The target is a nuclear pore complex subunit from Bacteroidota.

Target sequence: MEGLELNALKISGNSYRPEVDFNPQTGDLIISGRSILENSPKFYDPIMDWFKAYAHRPAEKTRFHIKLDYFNTSSSKSLLNIIEILDEMHQSGKHIEILWYYSDEDMEELGEDYSHMIDIPFSFLKLN

Starting minibinder sequence: RKSRREMIRQFRRLLLRRLRAMLKQIRERLRRDGGLSPDTRRFIREQFRAFRDFYPYLLRRLRRRIRRLDRRRRRRRRR

Folding the sequences together gives this model.
């Protein structure tokens, strides 16, 4: 099982798709910006494939930073798919935490709703 | 810690929040486009389709959490 190497995943963001910066060596996985995609599977399916590979050999500590200003319903489904992979890793004993960043009450309440649906510990961080 | 009733309550809150967000997007798109062009109608149809697909997915996750809770309670009753 030695010798498999997972490359970092970096995707530039714009006004409708988020920025992605996943470092598999440090376990700092960051998604930020806005996710208002009409074709969410095209954007998120490669990210899902990356997460499936990462789950085989995760970093010692995984910190998933969710720094989204907004995301639509199709992105919500894709985000829950990602969180499900992380939840399975957490259930198997891996160190997983989610850092949920917010600047308004709507995003804070959304993060709280998500935190109540899974067992992964959430940290809530207010943006200035 | 969380009861079955609390899990169902949080499921409903998330579902309603997504529904409200979808309706807001539709209102904003109608305002931007100034009416119901074929492209605007397609956008609206896709929003409802996305929500229709999201609901059973979210329900499946709720059922999975309830099953985990039930398994934990069964283990505690074995003594």
């Amino acid at each position: 099982m030695e010798g498999l190497e997972l490359n970092a995943l970096k995707i530039s963001g714009n006004s409708y798709r988020p920025e992605v910066d996943f470092n598999p060596q440090t376990g700092d996985l960051i998604i930020s910006g806005r996710s208002i995609l009409e074709n969410s599977p095209k954007f998120y399916d490669p990210i899902m494939d990356w997460f499936k590979a990462y789950a085989h050999r995760p970093a010692e500590k995984t910190r998933f930073h969710i720094k989204l200003d907004y995301f639509n319903t199709s992105s919500s489904k894709s985000l829950l798919n990602i969180i499900e992979i992380l939840d399975e890793m957490h259930q198997s004993g891996k160190h997983i935490e989610i850092l949920w960043y917010y600047s308004d009450e709507d995003m804070e309440e959304l993060g709280e709703d998500y935190s109540h649906m899974i067992d992964i510990p959430f940290s809530f961080l207010k943006l200035n | 810690r969380k009861s079955r009733r609390e899990m169902i309550r949080q499921f409903r809150r998330l579902l309603l929040r997504r529904l409200r967000a979808m309706l807001k997007q539709i209102r904003e798109r109608l305002r931007r486009d100034g009416g119901l062009s074929p492209d605007t109608r397609r956008f609206i149809r896709e929003q409802f389709r996305a929500f229709r697909d999201f609901y059973p997915y979210l329900l499946r996750r709720l059922r999975r959490r309830i099953r985990r809770l039930d398994r934990r309670r069964r283990r505690r009753r074995r003594r």

Every structure and binding outcome here is computed, and none has been measured.

What does Y57H, in the binder's second helix, do to the starting design?

Result: Predicted binding is improved, and this variant becomes the current lead. Tyr57 lies against the target's Lys77, Leu80 and Asn81 and hydrogen-bonds to Asn81. The smaller His57 keeps only Lys77, while the binder's Arg61 and Arg68 gain salt bridges to the target's Asp87 and Asp119. The benefit may come from this resettling of the helix.

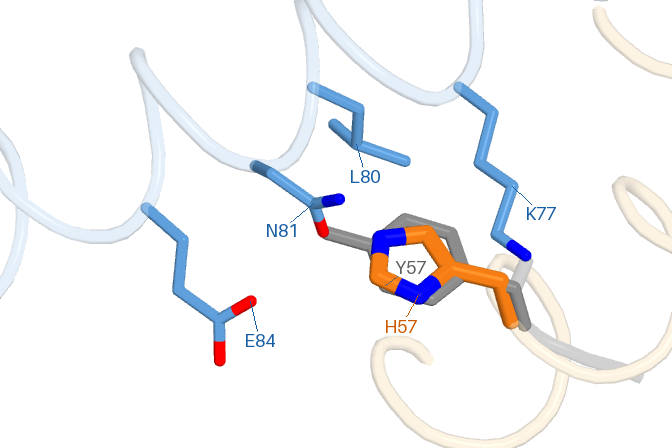
Y57H beside the target's Lys77, Leu80, Asn81 and Glu84, with the old side chain gray, the new one orange and target residues blue. Dashes in these pictures mark polar contacts in a single prediction; only those that persist from model to model count as bonds in the text.

How does R13N/F51H/L58Y compare with the current lead?

Result: It is strongly disfavored by the calculation. In the lead, the binder's Arg13 pairs with the target's Asp113, while its Phe51 and Leu58 rest on the target's Thr73 and Met117. The variant has no reliable placement, so its new contacts cannot be read.

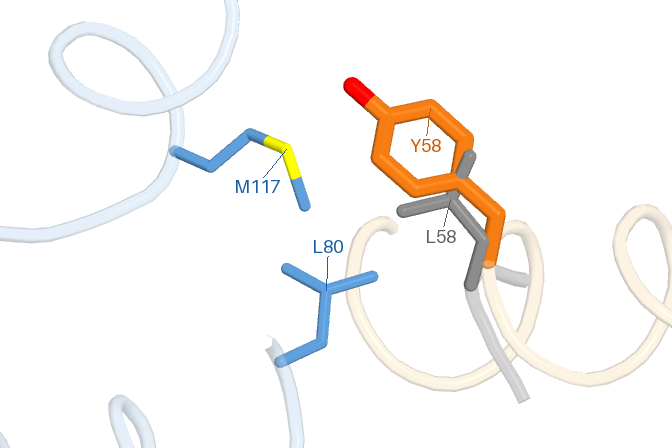
L58Y near the target's Leu80 and Met117.

What follows from R76L, near the end of the second helix?

Result: Predicted binding is essentially unchanged, and the lead stays. Neither arginine nor leucine makes lasting contact with the target here, which probably explains the indifference.

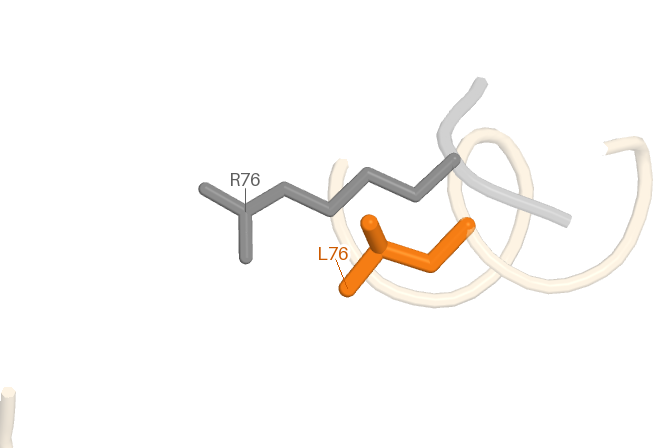
R76L, with no target residue close enough to draw.

How does R17L/A50N/L58G fare?

Result: These replacements are predicted to destabilize the complex severely, and no dependable pose emerges. Leucine cannot reproduce the salt bridges from the binder's Arg17 to the target's Glu109 and Asp113. Asparagine adds bulk where Ala50 meets the target's Thr73 and Ser74, and glycine removes the side chain covering the target's Met117. Any of these could contribute.

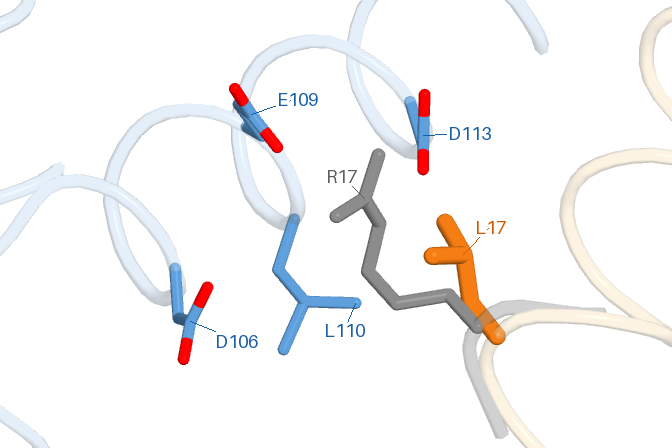
R17L, laid onto the lead's pose, near the target's Asp106, Glu109, Leu110 and Asp113.

What happens when R17L comes as part of Q10Y/R17L/F51N?

Result: Predicted binding is reduced, with the binder's position uncertain. Besides losing Arg17, the variant changes Gln10, which touches the target's His116, and Phe51, which touches the target's Thr73. R17L has now appeared in two setbacks, but never alone.

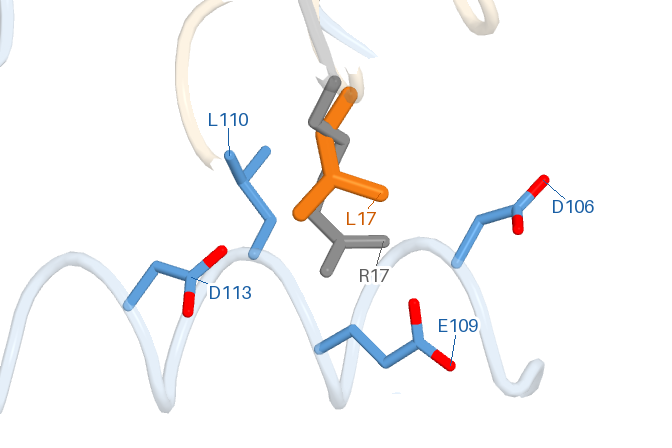
R17L among the target's Asp106, Glu109, Leu110 and Asp113.

What is the effect of R1K/R13N/F54P?

Result: The calculation heavily disfavors it and finds no convincing pose. The binder's Arg1 has no steady partner, but Arg13 pairs with the target's Asp113, and Phe54 lies across the target's Thr73, Ser76 and Lys77. Proline removes that ring and tends to break helices, making it a plausible but unproven culprit.

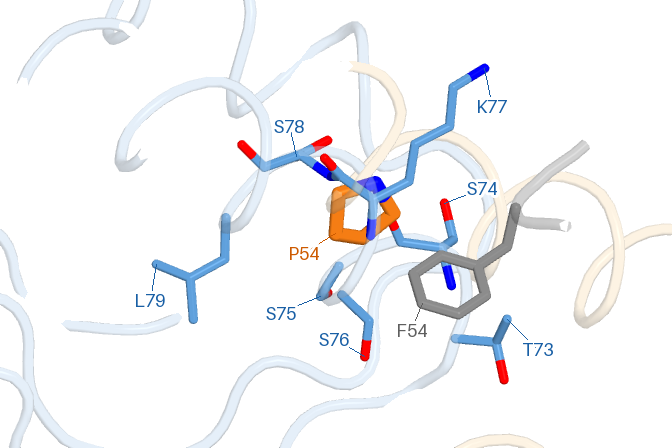
F54P, laid onto the lead's pose, beside the target's Thr73, Ser76 and Lys77.

Where does R13F/F43Q/D53R leave the design?

Result: It is predicted to weaken binding, and its pose is unresolved. The binder's Phe43 and Asp53 only graze the target's Glu38 and Lys77. Phe13 cannot form a salt bridge with the target's Asp113, and Arg53 might repel the target's Lys77, but these effects cannot be separated.

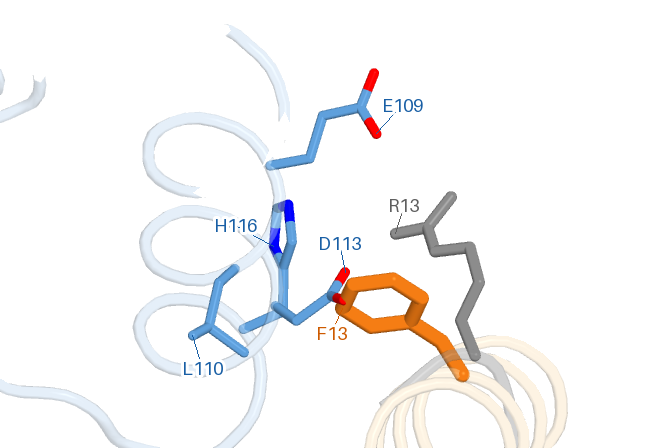
R13F, laid onto the lead's pose, near the target's Asp113 and His116.

What does L58Y do by itself?

Result: Predicted binding is sharply reduced. Leu58 sits against the target's Met117, whereas with tyrosine the binder finds no reliable position. A larger ring with a polar tip probably fits poorly in this hydrophobic spot. This replacement alone could account for the outcome of R13N/F51H/L58Y.

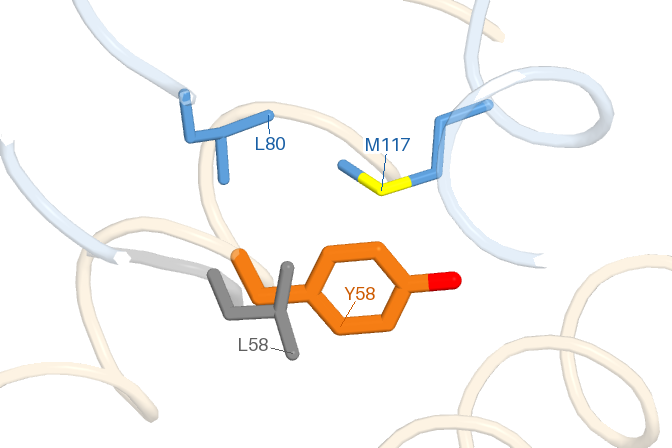
L58Y alone, beside the target's Leu80 and Met117.

And Q10D, in the first helix?

Result: It is predicted to stabilize the complex substantially and becomes the current lead. Asp10 touches the target's His116, as Gln10 does. The binder's Leu58 and Arg61 gain packing against the target's Leu80 and Glu84, although Arg13 trades its salt bridge to the target's Asp113 for simple contact. A short carboxylate may suit the neighboring histidine, but the contacts do not fully explain so large a gain.

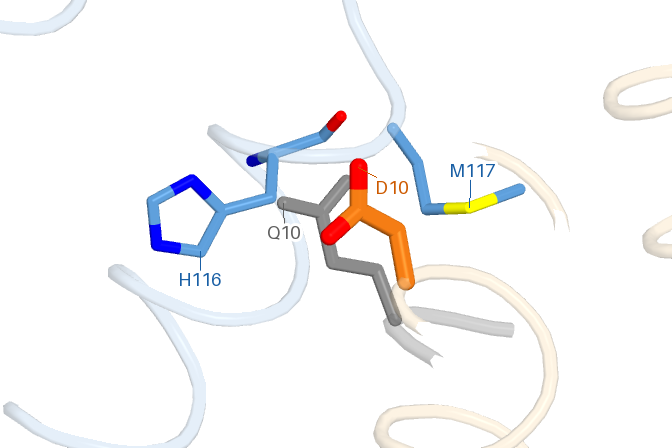
Q10D near the target's His116 and Met117.

How does the new lead respond to E46K/A50V/R65F?

Result: Predicted binding falls steeply, leaving no trustworthy pose. The binder's Glu46 has no steady target contact. Branched Val50 may crowd the target's Thr73 and Ser74, and Phe65 cannot supply Arg65's hydrogen bonds to the backbone of the target's His116 and Met117.

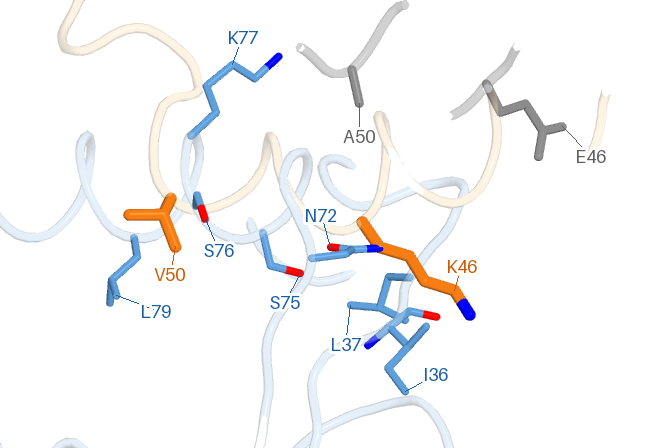
A50V and E46K, laid onto the lead's pose, near the target's Asn72, Ser75, Ser76 and Lys77.

What comes of D10N/R13D/R18F?

Result: This variant is strongly disfavored and cannot be placed with confidence. Asn10 removes the charge beside the target's His116, and Asp13 would face the target's like-charged Asp113. Phe18 cannot make Arg18's hydrogen bonds to the target's Thr73, Ser76 and Phe71 backbone. The blame cannot be divided among them.

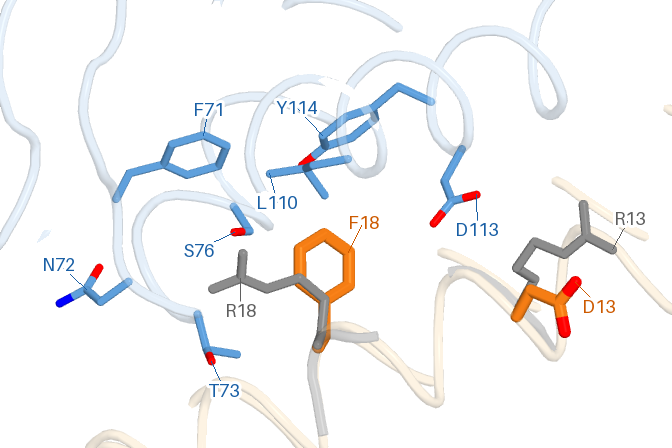
R18F and R13D near the target's Phe71, Thr73, Ser76 and Asp113.

What about R13L/E46T/F51L?

Result: A large loss of binding is predicted, again without a settled pose. The binder's Glu46 stands clear of the target, so the likelier causes are the changes to Arg13, against the target's Asp113, and Phe51, against the target's Thr73.

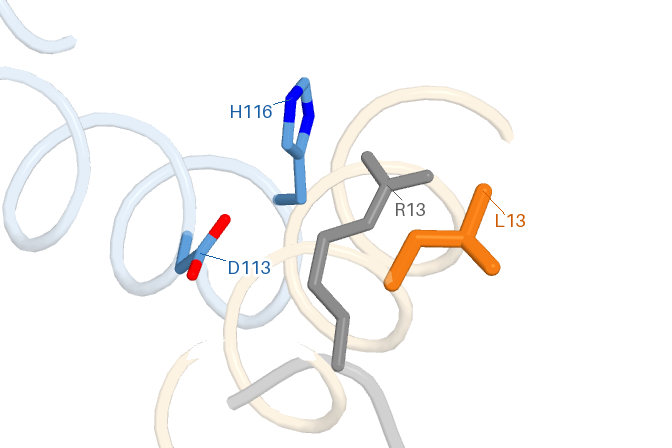
R13L, laid onto the lead's pose, beside the target's Asp113 and His116.

What does the single replacement R13Q do?

Result: It is predicted to weaken binding greatly. Arg13 lies against the target's Asp113, which Gln13 hardly reaches. Farther away, the binder's Leu58 leaves the target's Leu80, and its Arg68 loses the target's Asp119. A long, positive side chain seems to suit this acidic region even without a steady salt bridge, consistent with every earlier variant at position 13.

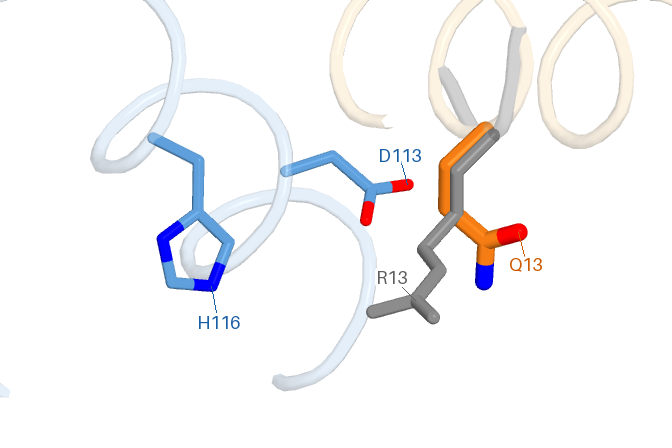
R13Q next to the target's Asp113 and His116.

How does R64Q, in the second helix, fare?

Result: The complex is predicted to be much less stable. Arg64 forms salt bridges with the target's Glu84 and Glu88, while neutral Gln64 holds on to nothing. The binder's Arg61 also loses its bridge to Glu84, suggesting that the charge at position 64 helps anchor this stretch of helix.

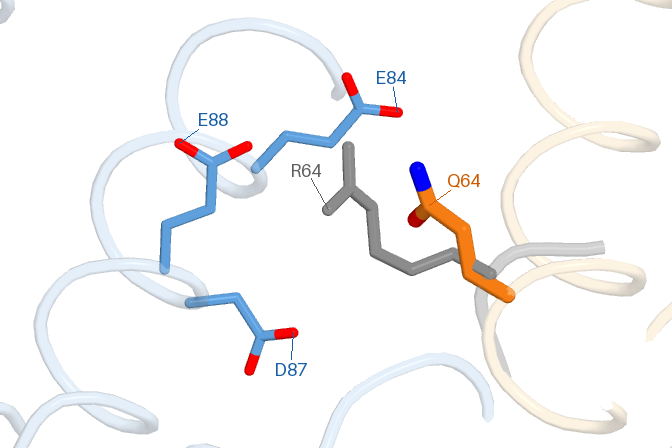
R64Q near the target's Glu84, Asp87 and Glu88.

What is the outcome of R18V/A21R/R61H?

Result: It is favored by the calculation and becomes the current lead. Val18 gives up Arg18's hydrogen bonds and rests on the target's Ser76. Arg21, replacing an alanine with no steady contact, takes over the bond to the target's Phe71 backbone and reaches the target's Leu110. His61 exchanges Arg61's salt bridges to the target's Glu84 and Asp87 for a hydrogen bond to Glu84, keeping its hold on the target's Met117. The handover from position 18 to 21 may help, though no replacement is tested alone.

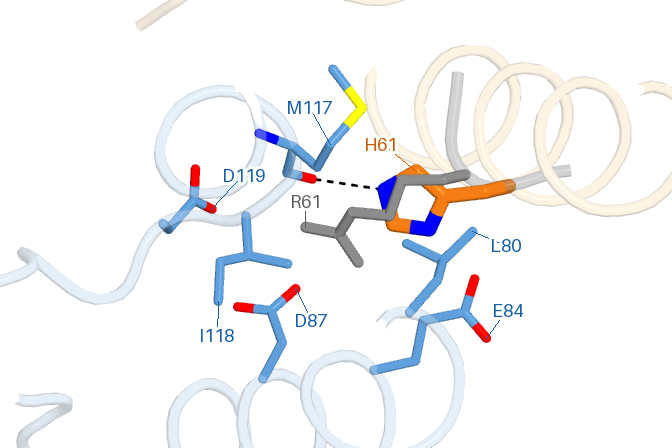
R61H among the target's Leu80, Glu84, Asp87 and Met117.

What does R17H/Q25D/P56A do to this lead?

Result: It is predicted to strengthen binding and takes over as the current lead. His17 loses Arg17's salt bridges but hydrogen-bonds to the target's Asp106 and Asp113, still lying against Glu109 and Leu110. Asp25 bonds to the target's Tyr70, whereas Gln25 packs against it and bonds to the target's Phe71 backbone. Position 56 stays off the target, but alanine may make a more regular helix than proline, and the binder's His57 gains a hydrogen bond to the target's Glu84. The credit belongs to the set.

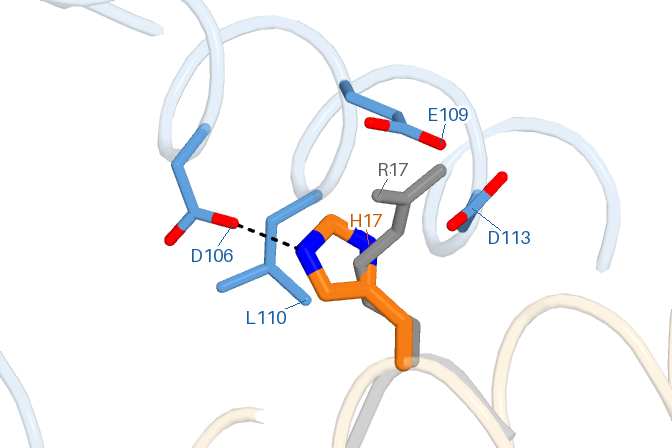
R17H near the target's Asp106, Glu109, Leu110 and Asp113.

What is the effect of F11A, in the first helix?

Result: Predicted binding stays about the same, so the replacement is not kept. Phe11 only brushes the target's Met117. Ala11 settles against that residue while the binder's Leu58 loses it, and these shifts may offset each other.

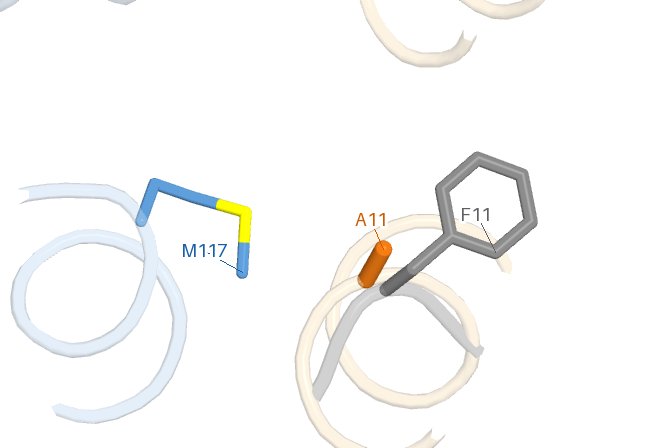
F11A beside the target's Met117.

The best design carries Y57H, Q10D, R18V/A21R/R61H and R17H/Q25D/P56A. Its interface is modelled with confidence, and its predicted binding is much improved over the start.

Final sequence: RKSRREMIRDFRRLLLHVLRRMLKDIRERLRRDGGLSPDTRRFIREQFRAFRDFYAHLLRHLRRRIRRLDRRRRRRRRR

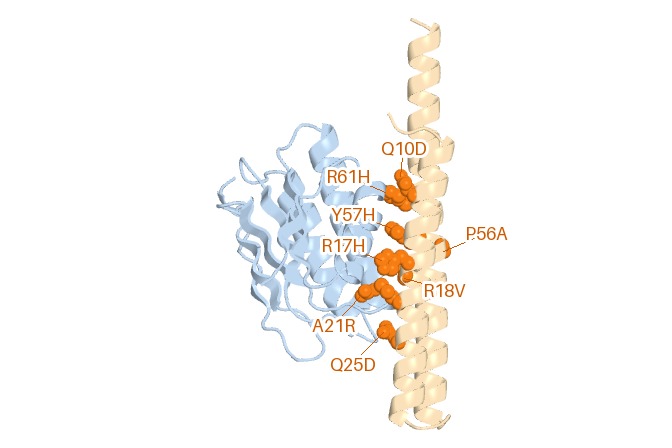
The final complex, with the target pale blue, the binder pale orange and the side chains that differ from the start as orange spheres.

The predictions favor a binder with a hydrophobic center and polar flanks. At the center, its Leu14 and Leu58 cover the target's Met117, while Ala50, Phe51 and Phe54 lie along the target's Thr73 to Lys77. The target's acidic residues suit positive or hydrogen-bonding partners: binder Arg13 and His17 near Asp113, Arg21 at Asp106, His57, His61 and Arg64 at Glu84, and Arg65 at Asp119. Aspartate is favored at binder position 10, beside the target's His116, as is a hydrogen-bond donor reaching the target's Phe71 backbone.

The clearest things to avoid are tyrosine at binder position 58 and neutral glutamine at 13 or 64. Proline at 54, larger residues at 50, leucine at 17 and loss of Phe51 are suspect, though seen only in combinations. Binder positions 11 and 76 each tolerate the replacement tried.